Mutational analysis of a minibinder against acetolactate synthase

The target was a Rhodobacterales protein annotated as acetolactate synthase, possibly a single domain of it. Its binding site comprised strand surfaces, adjoining loops and a helical patch.

Target sequence: MRGWGCAFAVLSLVSTHVVAEASLPVPSGQPIYLDNVLLDENPGELWLRFRFVAPNIGQTVGRVGYDVSAVDMDHLCKTLAVPYVAQRELMPARVVISLSDTAVAFGESAPGVTQFFEAYRLENADCIWEEF

Starting minibinder, 71 residues: PVDPEELLEAVMEVLRARGSDAKAWPEQGRAGVMVLVRLSSGVIEMIFLSADLDRDEALREVIRRLERILQ

Predicted structure:
């Protein structure tokens, strides 16, 4: 009697669970996730770029617009960037907070991707908005 | 105020016409739009268009600044 080898090949049904990062709390309540932090050198100074994904931002009805998102970016500078800089004893000339509606690599063209930004100078554990 | 996608389209058209492999992306801020351009050298140039500019002024300015960068 030929044994039917159902290859109970252990199909690795042990799923590789990707741990979803929790969204960062912001005043609007929109989901925002930290993508990465870049140390960016300009002539004579260090800029620290905090790059986030905010999948609901946009300029159309039903999306989170710039004015609401600007308040969230101010909040992220104060609650995330200031402690980050202090903990690592960094001395950046500028902090940049940026949001994109999808993850994009810094330095790549991203047609149709909504991107918001603000630049700040850190002073006395506070974020001073800088007009560019 | 100028649409960030319209600024990007104008920049990309110049890059294409020049045969440049530079990358560009716009970022909307409180005081205007920043268009960033990564050159093949890896250098990133920043072109800021004030919200005070009207559409045609912003489009002319981004092209003028880009042409100087590409010379």
């Amino acid at each position: 009697m030929r044994g039917w080898g159902c290859a109970f090949a252990v199909l690795s049904l042990v799923s590789t669970h990707v741990v979803a990062e929790a969204s960062l709390p912001v005043p609007s309540g929109q989901p925002i996730y930290l993508d990465n932090v870049l140390l960016d050198e300009n002539p004579g100074e260090l800029w620290l770029r905090f790059r986030f994904v905010a999948p609901n931002i946009g300029q159309t009805v039903g999306r989170v617009g710039y004015d609401v998102s600007a308040v969230d970016m101010d909040h992220l500078c104060k609650t995330l960037a200031v402690p980050y800089v202090a903990q690592r004893e960094l001395m950046p000339a500028r902090v940049v907070i940026s949001l994109s509606d999808t993850a994009v690599a810094f330095g790549e063209s991203a047609p149709g991707v909504t991107q918001f930004f603000e630049a700040y100078r850190l002073e006395n554990a506070d974020c001073i908005w800088e007009e560019f | 105020p100028v649409d960030p996608e319209e600024l990007l389209e104008a920049v990309m058209e110049v890059l294409r016409a020049r045969g440049s492999d530079a990358k560009a992306w716009p970022e909307q801020g409180r005081a205007g739009v920043m268009v960033l351009v990564r050159l093949s050298s890896g250098v990133i140039e920043m072109i800021f268009l004030s919200a005070d500019l009207d559409r045609d002024e912003a489009l002319r300015e981004v092209i003028r600044r880009l042409e100087r960068i590409l010379q």

Initially, the binder's first strand paired with the backbone of target Gln115 and Phe117, while neighbouring strands covered target Trp47, Phe106 and Phe132. Each trial mutated the incumbent, the best design so far. All structures and binding effects were computed, and none was tested experimentally.

Trial 1. With A17E/L36Y in place, predicted binding was stronger than for the starting design. On the second strand, Leu36 had only grazed target Arg49, whereas Tyr36 hydrogen-bonded to it and packed against both it and target Phe106. Neither residue at helical position 17 made steady contact, so the tyrosine's ring and hydroxyl were the likelier cause, although untested alone. This variant became the incumbent.

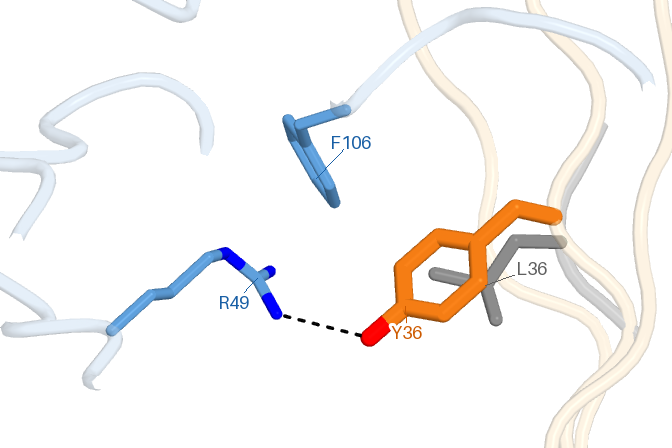
L36Y beside target Arg49 and Phe106, with the old side chain gray, the new one orange and target residues blue. Only one of the repeated predictions is pictured each time, with dashes for its possible hydrogen bonds; the text counts only contacts that most of the models share.

Trial 2. R30Q/M46F seemed to diminish predicted affinity greatly, and no reliable complex was obtained. The binder's loop residue Arg30 had formed salt bridges with target Asp74 and Glu118, which neutral glutamine cannot do. Met46, on the third strand, had rested on target Trp47. Either change could have been responsible, and both were discarded.

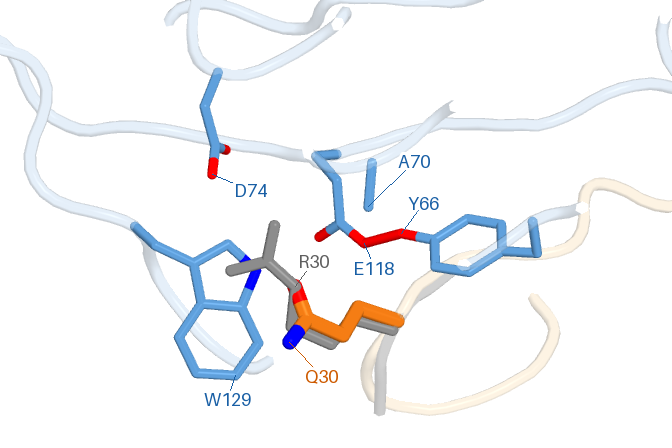
R30Q overlaid on the incumbent's pose, with target Asp74 and Glu118.

Trial 3. E5F/A31L/R38L/F48L gave a binder predicted to bind far more weakly than the incumbent, with no dependable placement. Binder Glu5 and Arg38 had hydrogen-bonded to the backbone of target Gly112 and Gly107, respectively, which hydrocarbon side chains cannot do. Binder Ala31 and Phe48 had packed near the target's C-terminus. The individual effects could not be separated.

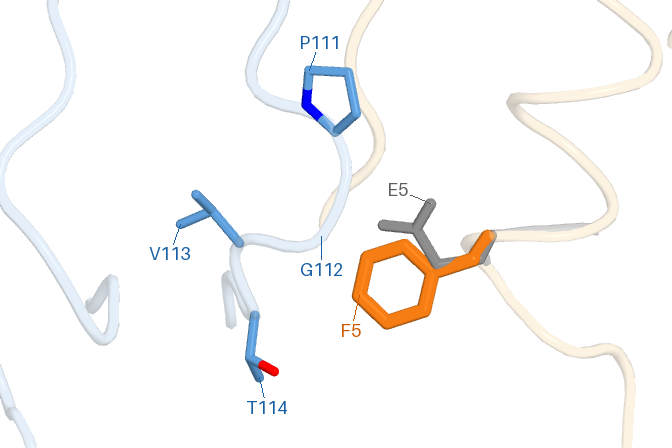
E5F beside target Pro111, Gly112 and Val113.

Trial 4. With E27L/M34F/Y36M/R38E in place, modelled binding was much weaker and the binding mode uncertain. Binder Glu27 and Met34 had both packed against target Phe117. Methionine removed the Tyr36 hydroxyl, and Glu38 may have repelled target Glu108, formerly the salt-bridge partner of Arg38. The incumbent was retained.

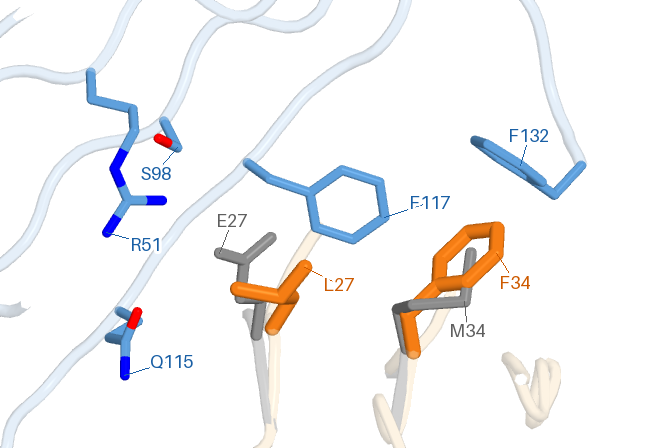
E27L/M34F overlaid on the incumbent's pose, with target Gln115, Phe117 and Phe132.

Trial 5. E5H/K23E/A31G/F48Y appeared to lower predicted affinity. Binder Tyr48 kept the contact with target Phe132, reached Phe117 and hydrogen-bonded to Glu131, while binder Glu23 settled against target Ser109. However, His5 lost the bond to target Gly112, and Gly31 scarcely reached target Trp129 and Glu131. Binder Trp25 also left target Phe106, and the Arg38 salt bridge broke. These losses probably outweighed the gains.

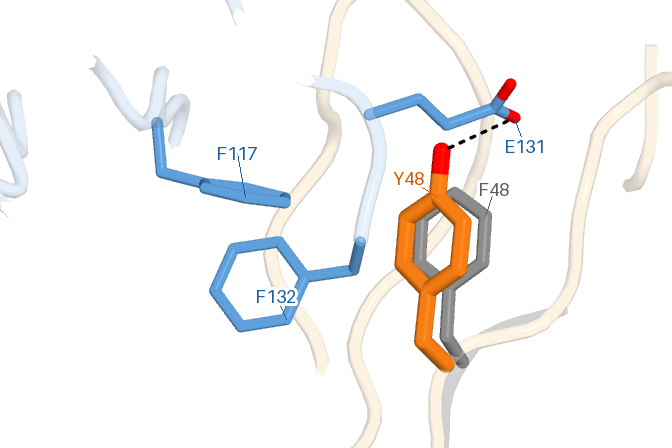
F48Y beside target Phe117, Glu131 and Phe132.

Trial 6. The K23R/P26L/M46S/F48Q variant was predicted to bind more weakly than the incumbent. Arg23 gained a salt bridge to target Glu108, Leu26 remained peripheral, and Gln48 still touched target Phe132. The short, polar Ser46 no longer reached target Trp47, and binder Tyr36 lost target Arg49. Poorer coverage of the target's strands was a plausible explanation.

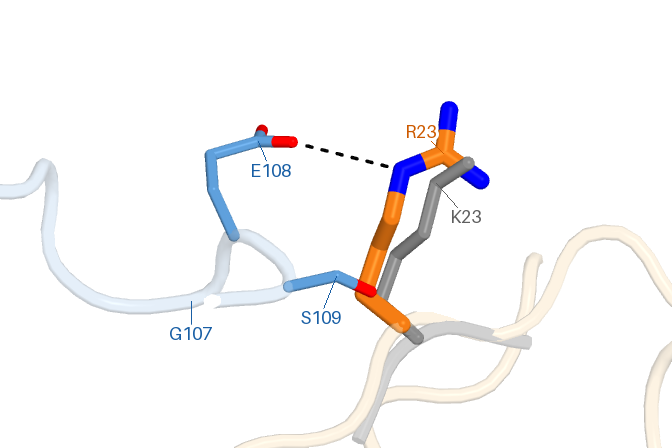
K23R beside target Gly107, Glu108 and Ser109.

Trial 7. With E5D/A24V/Q28F/M46A in place, computed binding fell far below the incumbent's, and no trustworthy arrangement emerged. Binder Ala24 had bonded through its backbone to target Ser109, while Gln28 had paired with the target strand beside Tyr66 and Phe116. Larger residues might have crowded these positions, and shortening binder Glu5 and Met46 might have cost their contacts.

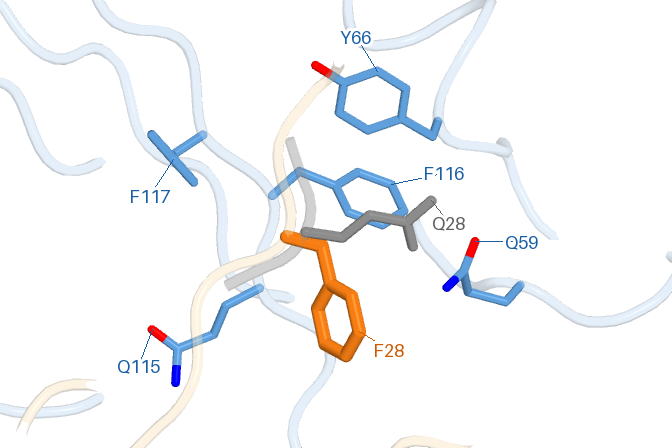
Q28F beside target Gln59, Tyr66 and Phe116.

Trial 8. K23M/R30L seemed to reduce predicted affinity sharply, leaving the binder without a convincing position. Lys23, on the first strand, had only brushed target Gly107 and Ser109. Suspicion therefore fell on Leu30, which could supply nonpolar packing but no charge for target Asp74 and Glu118.

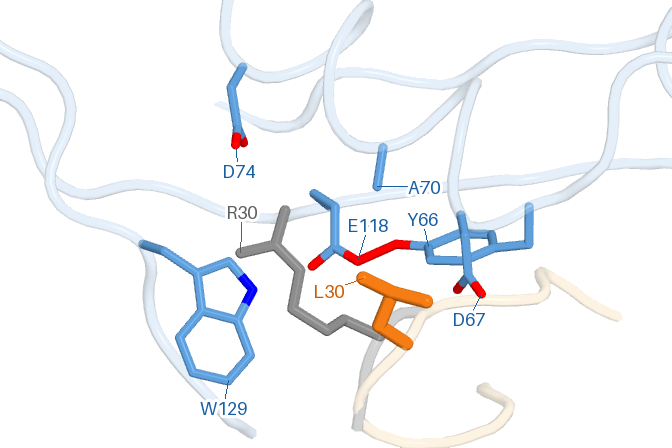
R30L overlaid on the incumbent's pose, with target Tyr66, Asp74 and Glu118.

Trial 9. A24F/R30Y/R38H/I44F yielded a binder expected to bind far more weakly, and its complex could not be modelled reliably. Rings replaced both salt-bridging arginines, the small Ala24, and Ile44, which had packed against target Phe106. Lost charge and added bulk were both possible causes.

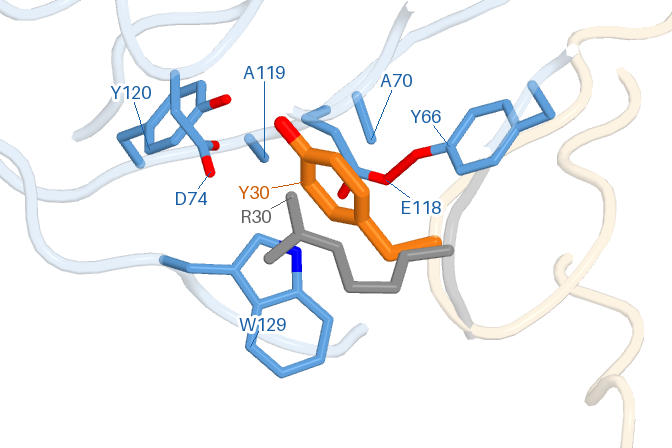
R30Y overlaid on the incumbent's pose, with target Asp74, Glu118 and Trp129.

Trial 10. With K23R/R30E in place, predicted binding was far weaker, and the docking was unresolved. The first mutation conserved charge, whereas the second put a carboxylate where arginine had faced target Asp74 and Glu118. Repulsion was a reasonable inference.

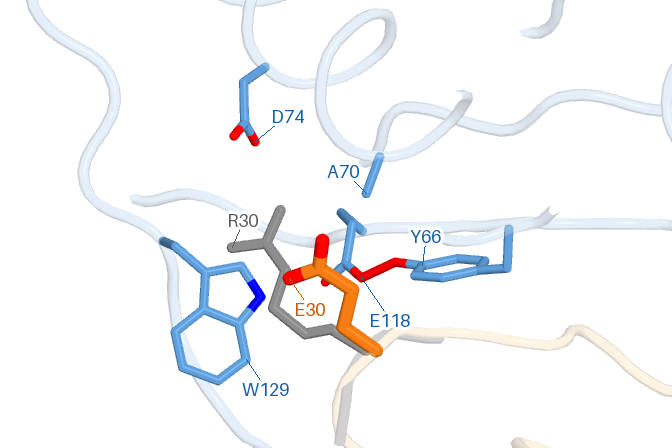
R30E overlaid on the incumbent's pose, with target Asp74 and Glu118.

Trial 11. R30H alone appeared to diminish modelled affinity severely. His30 kept the backbone hydrogen bond to target Glu118 and packed against it and Trp129, but lost both salt bridges and all contact with target Tyr66. Binder Ala31 also lost its packing. Histidine, shorter and mostly neutral, apparently lacked the necessary reach and charge.

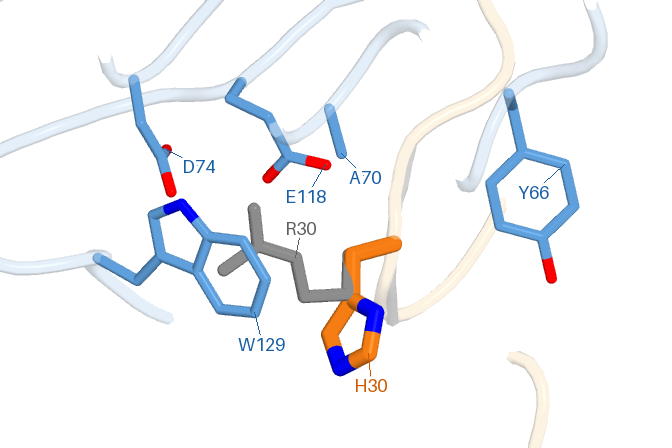
R30H beside target Tyr66, Asp74, Glu118 and Trp129.

Trial 12. The W25R/Q28I binder was predicted to bind much more weakly than the incumbent and had no credible placement. Binder Trp25 had laid its broad ring against target Phe106 and Gly107, a role that arginine may fill poorly. The branched Ile28 might also have disturbed the strand pairing, so the cause remained ambiguous.

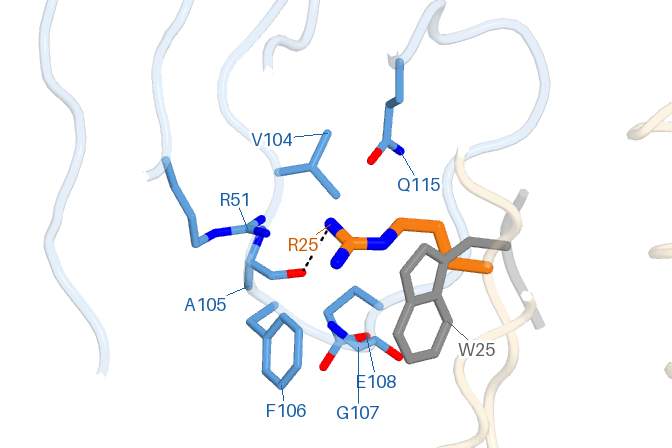
W25R beside target Phe106, Gly107 and Glu108.

Trial 13. With K23R in place, predicted binding was about the same as for the incumbent, which was retained. Unlike the lysine, Arg23 packed against target Glu108 and formed a salt bridge, perhaps too exposed to solvent to add much. This result implicated R30E in trial 10 and the other mutations in trial 6.

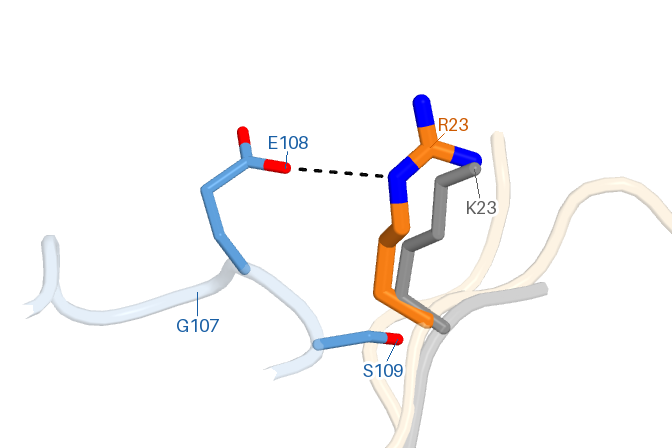
K23R beside target Gly107, Glu108 and Ser109.

Trial 14. R30V seemed to weaken predicted affinity drastically, and no well-defined complex resulted. Short, uncharged valine could neither pair with target Asp74 and Glu118 nor readily span Tyr66 and Trp129. Every replacement of binder Arg30 had removed its full positive charge, suggesting a shared cause.

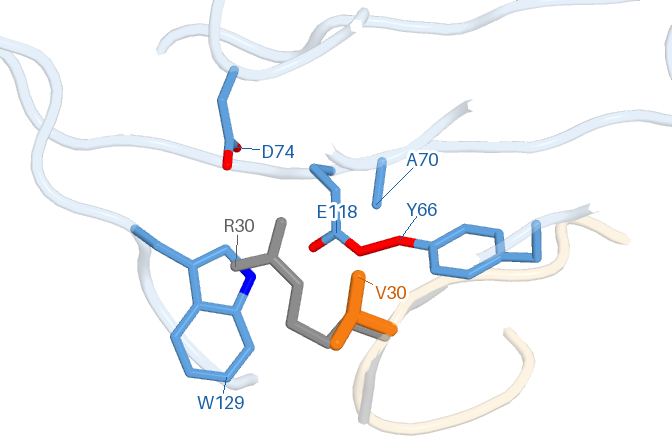
R30V overlaid on the incumbent's pose, with target Asp74, Glu118 and Trp129.

Trial 15. Q28M/V43I gave a binder predicted to bind about as strongly as the incumbent, and was not adopted. Met28 preserved the backbone pairing and the packing against target Tyr66 and Phe116, adding contact with Gln59. Binder position 43, on the third strand, made no steady contact with either side chain.

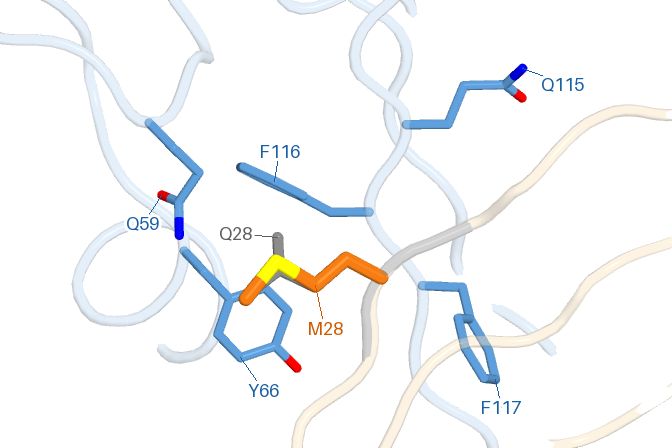
Q28M beside target Gln59, Tyr66 and Phe116.

Trial 16. With only Q28M in place, computed binding was again similar, and the incumbent stood. The methionine made the same contacts, and binder Phe48 additionally reached target Phe117. Position 28 thus appeared to need backbone pairing and a flexible side chain more than an amide.

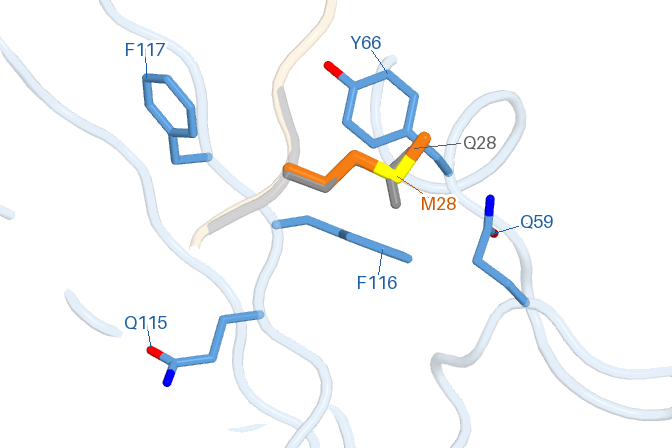
Q28M beside target Tyr66, Gln115, Phe116 and Phe117.

Trial 17. R38N seemed to enhance predicted affinity and was carried forward. On the second strand, Asn38 kept the packing and backbone hydrogen bond with target Gly107 but gave up the salt bridge to Glu108, against which binder Lys23 now packed. A compact amide may have supplied the bond with less loss of flexibility, although the contacts did not establish this.

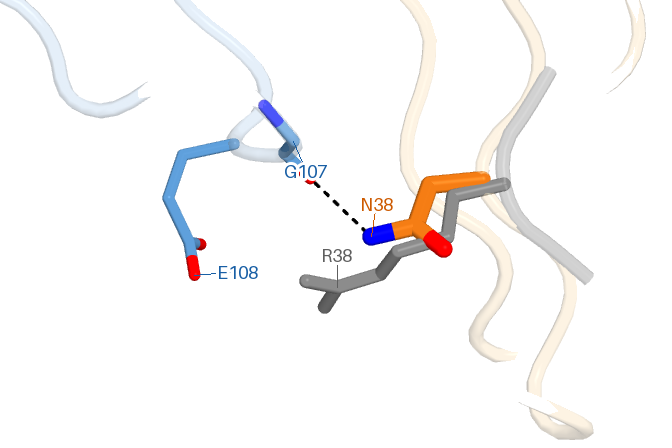
R38N beside target Gly107 and Glu108.

Trial 18. The E5Q/M12F/A24P/L66V variant was predicted to bind more strongly and became the incumbent. On the first helix, Gln5 hydrogen-bonded to the backbone of both target Gly112 and Val113, and Phe12 packed against target Pro111, whereas Met12 had only skimmed Ser109. Pro24 kept the backbone bond to target Ser109, and Val66, on the second helix, made no steady contact. Binder Met46 lost contact with target Pro43. A closer helix-to-loop fit may explain the gain, but no mutation was isolated.

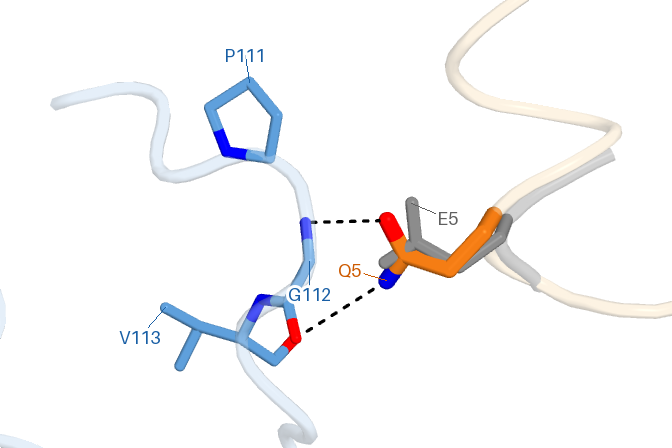
E5Q beside target Pro111, Gly112 and Val113.

The best design carried E5Q/M12F/A17E/A24P/L36Y/R38N/L66V. It had a confidently modelled interface and was predicted to bind far more strongly than the starting design.

Final sequence: PVDPQELLEAVFEVLRERGSDAKPWPEQGRAGVMVYVNLSSGVIEMIFLSADLDRDEALREVIRRVERILQ

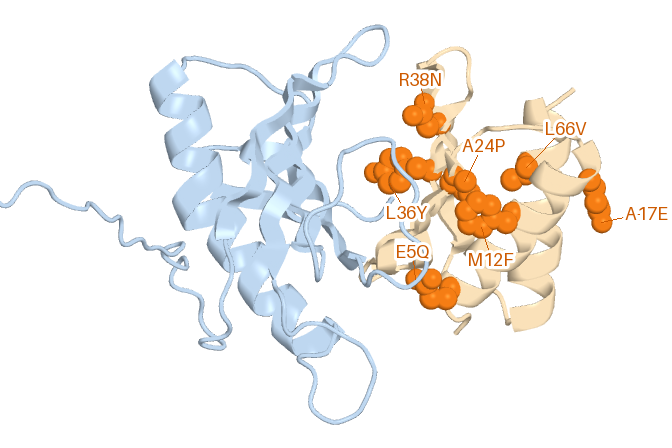
The final complex, with the target pale blue, the binder pale orange and mutated side chains as orange spheres.

For this target, the predictions most clearly favored arginine at binder position 30, bridging target Asp74 and Glu118 while packing against Tyr66 and Trp129. They also favored glutamine or methionine at 28, paired with the target strand, and a small amide at 38 facing target Gly107. Evidence from combined mutations supported tyrosine at 36 against target Arg49, glutamine at 5 and phenylalanine at 12 along the target's Pro111 loop, and retention of binder Trp25, Met34, Ile44, Met46 and Phe48 over the target's aromatic residues. The change most clearly to avoid was any replacement of Arg30, followed less certainly by stripping away that nonpolar packing. Additional salt bridges to target Glu108 offered no evident predicted benefit.